# Reshaping an antibody against P2-like prophage tail protein X

The target, P2-like prophage tail protein X from Pseudomonadota: MRTVRANQGETLDQICYRTFGSTAEVTERALRLNPGLAELGPVLPEGTLILLPETEPTTRRIDTVQLWT

The starting antibody Fv: VH: QVQLLESGGKLVKPGGSLRLSCAASGFTVSNSQMIWIRQAPGKGLEWISYIDQGDDLAIYADSLMGRFTISRDNAKNSLYLQMNSLRTEDTAVYYCARFEYPVIPPDQPTPYEHHWGQGTLVTVSS VL: DIVMTQSPLSLPVTPGEPASISCRSSQSSPEEDSVDLFEWYLQKPGQSPQLLIYLTSFRASGVPDRFSGSGSGTDFTLKISRVEAEDAGVYYCMQLMSSRYTFGGGTKVEIK

The two are predicted to dock like this:
Amino acid sequence: MRTVRANQGETLDQICYRTFGSTAEVTERALRLNPGLAELGPVLPEGTLILLPETEPTTRRIDTVQLWT
Amino acid sequence: QVQLLESGGKLVKPGGSLRLSCAASGFTVSNSQMIWIRQAPGKGLEWISYIDQGDDLAIYADSLMGRFTISRDNAKNSLYLQMNSLRTEDTAVYYCARFEYPVIPPDQPTPYEHHWGQGTLVTVSS
Amino acid sequence: DIVMTQSPLSLPVTPGEPASISCRSSQSSPEEDSVDLFEWYLQKPGQSPQLLIYLTSFRASGVPDRFSGSGSGTDFTLKISRVEAEDAGVYYCMQLMSSRYTFGGGTKVEIK
Repeated sequence: MRTVRANQGETLDQICYRTFGSTAEVTERALRLNPGLAELGPVLPEGTLILLPETEPTTRRIDTVQLWT
Repeated sequence: QVQLLESGGKLVKPGGSLRLSCAASGFTVSNSQMIWIRQAPGKGLEWISYIDQGDDLAIYADSLMGRFTISRDNAKNSLYLQMNSLRTEDTAVYYCARFEYPVIPPDQPTPYEHHWGQGTLVTVSS
Repeated sequence: DIVMTQSPLSLPVTPGEPASISCRSSQSSPEEDSVDLFEWYLQKPGQSPQLLIYLTSFRASGVPDRFSGSGSGTDFTLKISRVEAEDAGVYYCMQLMSSRYTFGGGTKVEIK
């Protein structure tokens, strides 16, 4: 996980794109990581600090399947 | 008022198993990022695992991967840590915690709030 | 793995005097444009840890302004401008990097 600040007029999708080169899965994960982010609307205030997920796994994900039981 | 209460800590022999529980009140566990952290007697803090909100992505400290499993029960608003193949170095006070990282707009910062339980002691000894 | 090295390990302080605790990370953030997820905690005797400083320099709710945090890259510092008796305990730094929470070894602050 890492932090980033929104530029003037940016949406979360644009931040994810300039940071990771993609948006779909990363955008949804970012919404979950940052309580209140969805309520700020599509265009974020300049300087808004956001926690972004990792794009490549640094940990194993095998245990995730067992957690659903 | 946010509260976390751990339970289930006891004396266990090496190679044994134990499940810790964390009862939460004042917030919904399924909507929160939940963490287990331990502290061996007279030692520092050590992160064990984290479970995110939503898809139940679980992440573990590398040294503990495969022996410990984090989970939650939304009906009971509770967090769990299943510990298997226990070793003497697993002796510690185990804390559950809620770490929150609200988005921080520049004009109305919301402080990070981290809440910890009081801990439960696990002793692994012959 | 990231290693967090705190110094000093023990810090006896006279009330009213300043204190400084340093923490060095074995790795810096790989992203130059990111803000360090670096935190300071106080664990008072018989209590759970409490958050003092988040994002390197922001005070948590209810934390007096005598506490300040600073640093960047691999070197981080917590300062207490005028130590009070209630400040006794063990201080821990923590860094969140690559979805890993790494704590320093702790600094015991004792009031003389």

HC and LC mark the antibody's heavy- and light-chain residues, numbered sequentially along each chain. Untagged residues belong to the target. Every structure and outcome here comes from prediction, with no affinity measured.

The site spans a helix, loops and strands. On the helix, Arg32 forms a salt bridge with HC Asp55. The CDR-H3 loop covers a hydrophobic patch around Leu37 and Leu40, and HC Ile104 pairs backbone to backbone with Leu49. The light chain meets the target's N-terminal strand, where LC Glu31 forms a salt bridge with Arg2. This design is the first baseline.

## 1. HC Leu57 and HC Val103

Tryptophan goes in place of HC Leu57, which grazes Arg29, and phenylalanine in place of HC Val103, which rests against Gly36, Leu37 and Leu40 and shares a backbone hydrogen bond with Pro35.

The mutant scores level with the baseline, and neither swap is kept. Tryptophan lies against Arg29 and Thr59. Phenylalanine covers the patch and adds Asn34, but the Pro35 bond disappears, so gains and losses may cancel.

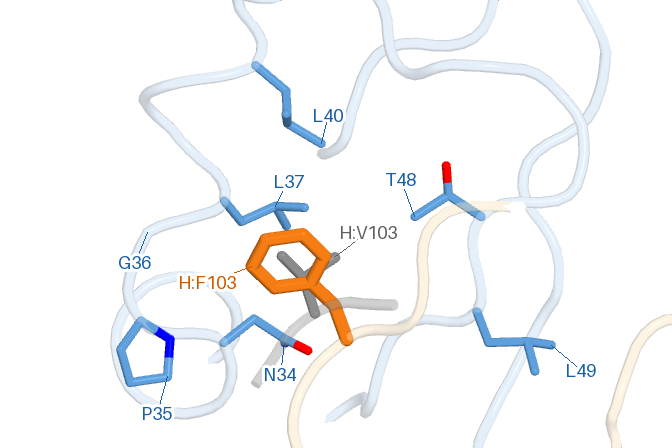
Phenylalanine (orange) in place of HC Val103 (gray), with target residues including Asn34, Leu37 and Leu40 in blue. Each close-up shows one of several predicted models, with close polar atoms joined by dashes; the discussion ignores those that don't recur across predictions.

## 2. HC Gly54 and HC Tyr101

This mutant has threonine in place of HC Gly54, which brushes Arg32, and methionine in place of HC Tyr101, which leans on Leu51.

It scores below the baseline, with no reliable placement on the target. Either glycine's backbone freedom or tyrosine's flat ring could be what is missed.

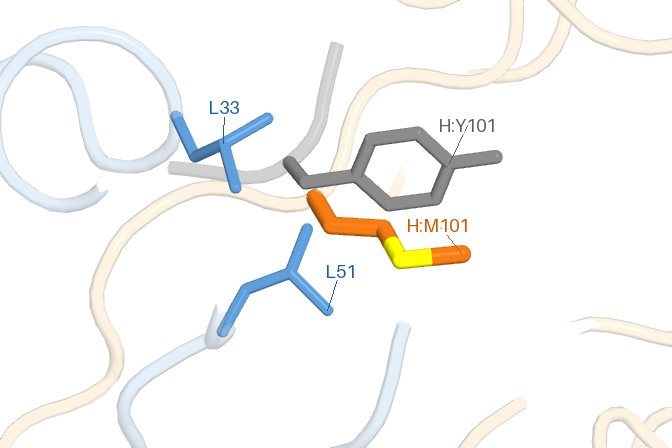
Methionine in place of HC Tyr101, with Leu33 and Leu51.

## 3. HC Gln53 and LC Asp33

Proline goes in place of HC Gln53, which lies against Arg32 and hydrogen-bonds to its backbone, and asparagine in place of LC Asp33, which skims Thr3 and Arg18.

The result is about even, so the baseline stays. In a shifted pose, proline touches Arg32 and Leu33 and bonds to Arg32 through its own backbone, perhaps standing in for glutamine. Asparagine only grazes Arg5.

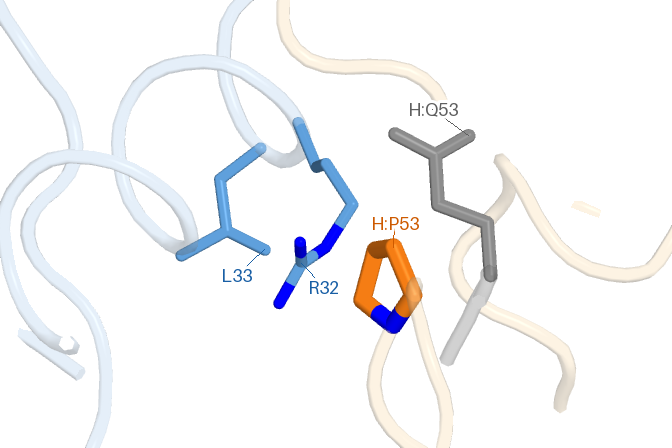
Proline in place of HC Gln53, with Arg32 and Leu33.

## 4. HC Ala58

The swap is aspartate in place of HC Ala58, which lightly touches Arg60.

It scores on a par with the baseline and is dropped. Aspartate finds no lasting partner, suggesting that a nearby arginine does not guarantee a salt bridge.

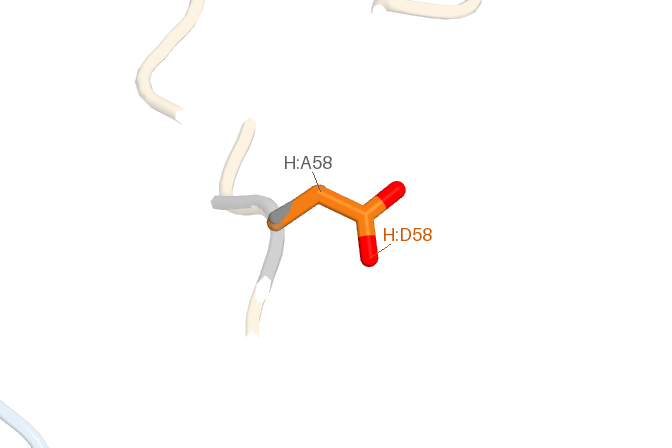
Aspartate in place of HC Ala58, with the old binder overlaid on the new pose.

## 5. HC Gln33 and HC Val103

Leucine goes in place of HC Gln33, which brushes the target's Leu33, and asparagine in place of HC Val103 on the hydrophobic patch.

The mutant roughly ties the baseline and is set aside. As the pose shifts, leucine reaches Met1, and asparagine hydrogen-bonds to Asn34 and the Leu49 backbone. HC Ile104 loses its own hold on Leu49, which may offset those gains.

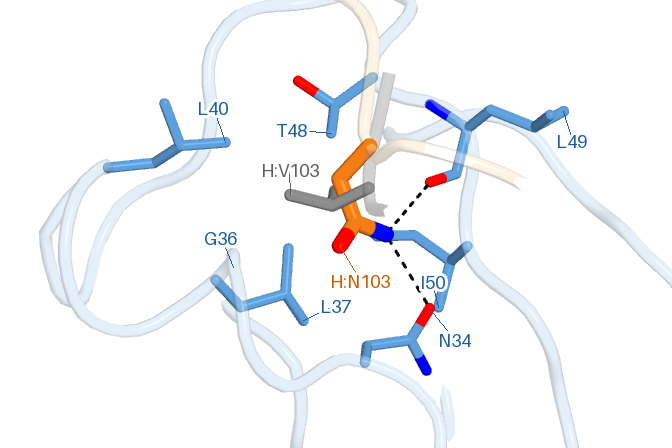
Asparagine in place of HC Val103, with Asn34, Leu37 and Leu49.

## 6. LC Asp33 and LC Ser98

Here tyrosine stands in place of LC Asp33, which skims Thr3 and Arg18, and aspartate in place of LC Ser98, which grazes Met1 and Glu54.

The pair scores above the baseline and is carried forward. Tyrosine lies against Arg2 and hydrogen-bonds to the Met1 backbone, while aspartate makes no consistent contact. The pose shifts, trading the LC Glu31 salt bridge for hydrogen bonds from LC Ser34 to Thr3 and Arg5. Closer pairing with this strand is a plausible cause, though neither swap is tested alone.

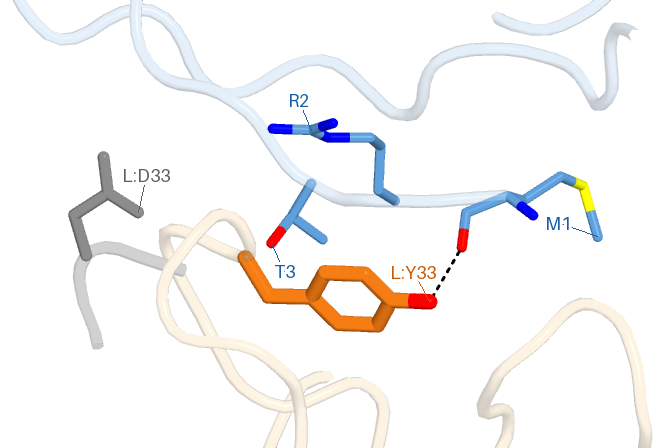
Tyrosine in place of LC Asp33, with Met1, Arg2 and Thr3, the old binder overlaid on the new pose.

## 7. HC Val103

Isoleucine goes in place of HC Val103, which now touches Ile50 as well as Pro35, Gly36, Leu37 and Leu40.

This scores far below the baseline, and no dependable complex emerges. Size alone is a poor explanation, since the earlier baseline tolerates phenylalanine here. The cause remains unclear.

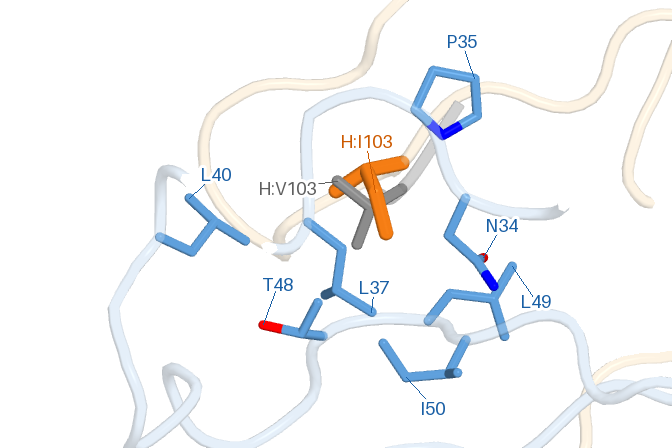
Isoleucine in place of HC Val103, with Pro35, Leu37 and Leu40.

## 8. LC Glu32

Next comes proline in place of LC Glu32, in faint contact with Arg2 and Thr3.

The mutant scores far below the baseline and cannot be placed with confidence. Proline restricts the backbone and removes its amide hydrogen, which may distort CDR-L1.

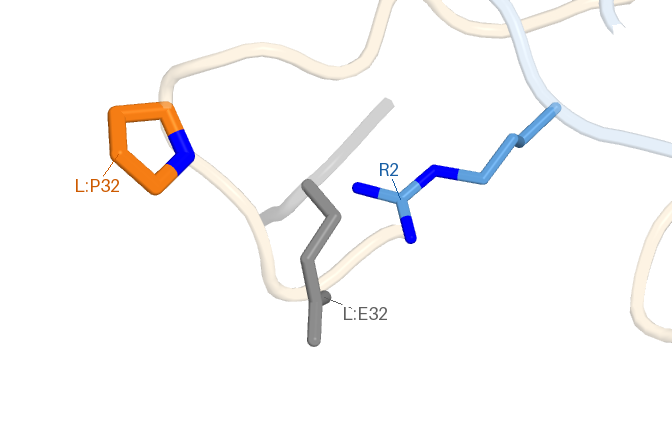
Proline in place of LC Glu32, with Arg2, the mutant overlaid on the earlier pose.

## 9. HC Asp55 and HC Pro102

Asparagine goes in place of HC Asp55, now just brushing Arg29, and leucine in place of HC Pro102, which skims Asn34 and Pro35.

Together they score far below the baseline, leaving the pose uncertain. Losing a negative charge near the helix's arginines could matter, as could loosening CDR-H3.

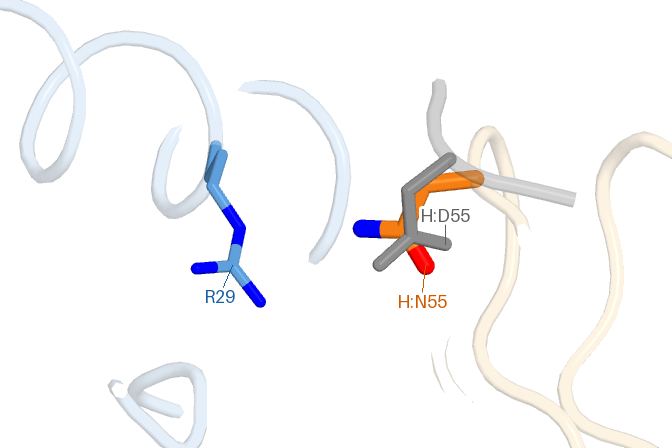
Asparagine in place of HC Asp55, with Arg29.

## 10. LC Ser99

This mutant has aspartate in place of LC Ser99, which hydrogen-bonds to Glu54 and the Met1 backbone.

It scores above the baseline and takes over. Aspartate keeps the Met1 bond and still touches Glu54, without bonding to it. These contacts do not explain the gain, since neighboring acids should repel.

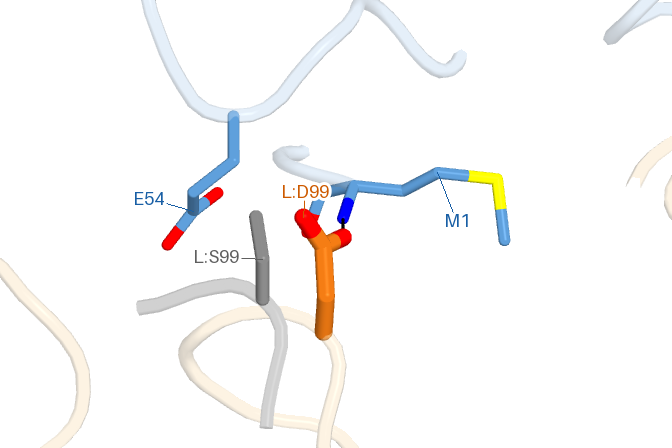
Aspartate in place of LC Ser99, with Met1 and Glu54.

## 11. HC Pro106

Phenylalanine goes in place of HC Pro106, which sits against Pro45 and Thr48.

The swap scores far below the baseline. The ring meets Gly47 instead, and HC Val103 loses both its Pro35 bond and its Leu40 contact. Exchanging compact, rigid proline for a bulky residue probably unsettles the loop.

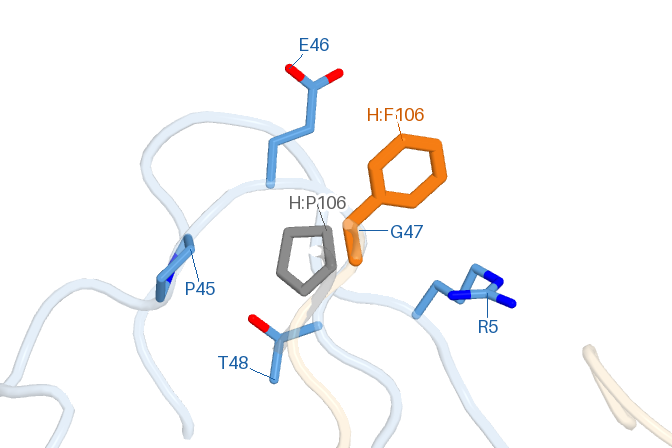
Phenylalanine in place of HC Pro106, with Pro45, Gly47 and Thr48.

## 12. LC Ser34

The swap is threonine in place of LC Ser34, which pairs backbones with Thr3, touches Val4 and hydrogen-bonds to the Arg5 backbone.

With just one added methyl group, the mutant scores far below the baseline. Those bonds vanish, and threonine only skims Arg2, Thr3 and Val4. A branched side chain may not fit so close to the strand.

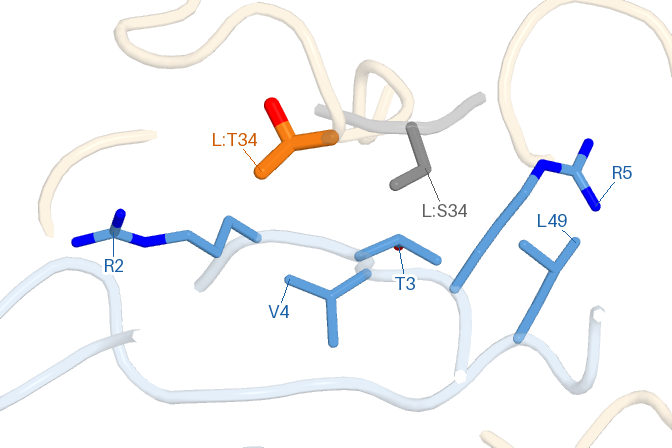
Threonine in place of LC Ser34, with Thr3, Val4 and Arg5.

## 13. HC Val103 and HC Pro105

Proline goes in place of HC Val103, which bonds to Pro35 and covers the patch, and valine in place of HC Pro105, now only grazing Leu40 and Thr48.

Scoring above the baseline, this mutant replaces it. Proline cannot donate the Pro35 bond, but keeps the patch contacts and adds Asn34. Valine settles against Leu40 and Pro45, while HC Pro106 leaves Pro45 and Thr48. Jointly, the swaps may fit the loop better to this nonpolar surface.

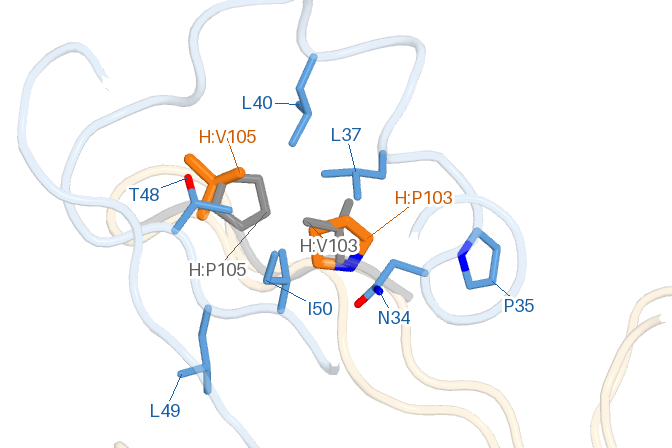
Proline in place of HC Val103 and valine in place of HC Pro105, with Asn34, Leu37 and Leu40.

## 14. LC Tyr33 and LC Ser34

Asparagine goes in place of LC Tyr33, now engaging Met1, Arg2 and Glu54, and valine in place of LC Ser34, bonded to Thr3 and Arg5.

The combination scores far below the baseline. The pose moves, and both new residues make only glancing contacts. Valine branches like threonine, consistent with crowding, though losing tyrosine may contribute too.

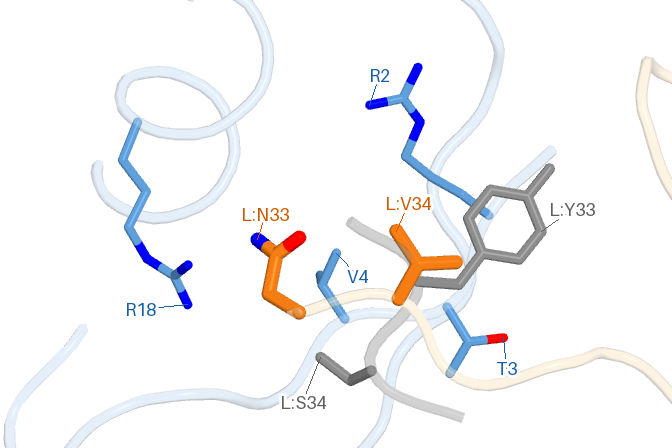
Asparagine in place of LC Tyr33 and valine in place of LC Ser34, with Arg2, Thr3 and Val4, the old binder overlaid on the new pose.

## 15. LC Tyr33 and LC Leu37

Asparagine goes both in place of LC Tyr33, beside Met1, Arg2 and Glu54, and in place of LC Leu37, which rests on Thr3 and Leu51.

This mutant scores far below the baseline. In a shifted pose, LC Asn33 hydrogen-bonds to Arg5 and Asn7, and LC Asn37 to Thr3, but LC Ser34 loses Thr3 and Val4. New polar bonds apparently cannot replace the earlier packing and strand alignment.

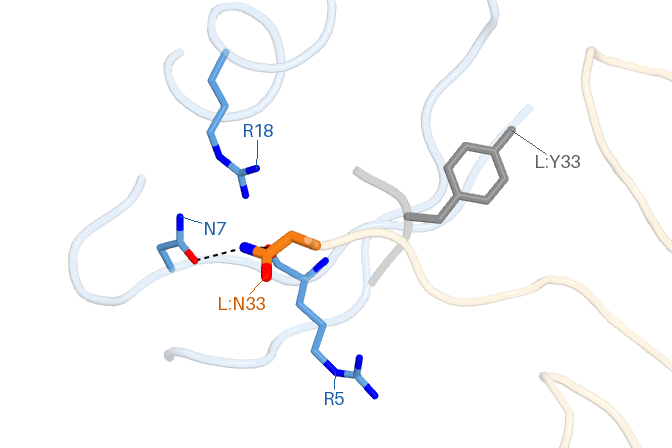
Asparagine in place of LC Tyr33, with Arg5, Asn7 and Arg18, the old binder overlaid on the new pose.

## 16. LC Pro30

Leucine goes in place of LC Pro30, which has no persistent target contact.

The swap scores far below the baseline. Leucine finds no partner either, yet the pose shifts and LC Tyr33 loses Met1 and Arg2. Proline likely helps indirectly, by shaping CDR-L1.

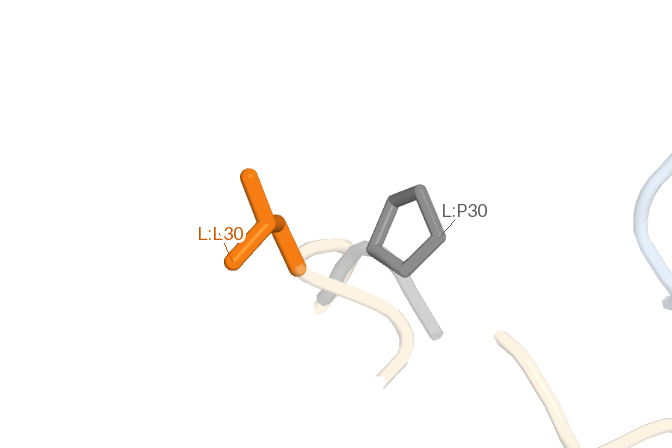
Leucine in place of LC Pro30, with the old binder overlaid on the new pose.

## What this target wants

The best design is mutant 13, which also carries the swaps from mutants 6 and 10: VH: QVQLLESGGKLVKPGGSLRLSCAASGFTVSNSQMIWIRQAPGKGLEWISYIDQGDDLAIYADSLMGRFTISRDNAKNSLYLQMNSLRTEDTAVYYCARFEYPPIVPDQPTPYEHHWGQGTLVTVSS VL: DIVMTQSPLSLPVTPGEPASISCRSSQSSPEEYSVDLFEWYLQKPGQSPQLLIYLTSFRASGVPDRFSGSGSGTDFTLKISRVEAEDAGVYYCMQLMDDRYTFGGGTKVEIK

It scores far above the start, with moderate confidence in its predicted interface.

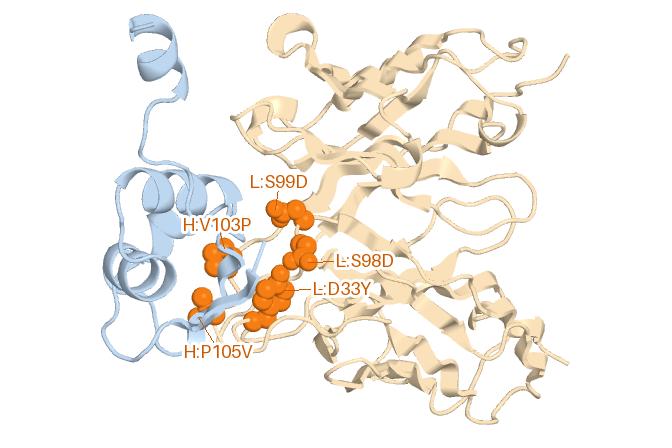
The final complex, with the target pale blue, the binder pale orange and changed side chains as orange spheres.

The predictions favor two main grips. Along the target's N-terminal strand, they prefer tyrosine at LC 33, small, unbranched serine at LC 34 and nonpolar leucine at LC 37. Over the hydrophobic patch, they favor compact nonpolar residues: HC Pro103 together with HC Val105, and HC Ile104 paired with Leu49. Nearby, the ring of HC Tyr101 covers Met1 and Leu51.

At the edges, HC Asp52 and HC Asp55 form modelled salt bridges with Arg29 and Arg32. Aspartate is favored at LC 99, although both it and LC Asp98 sit close to the like-charged Glu54.

The predictions argue against branching at LC 34, isoleucine at HC 103, proline at LC 32, and bulky replacements for LC Pro30 or HC Pro106. Loop shape appears to matter even where a side chain hardly meets the target.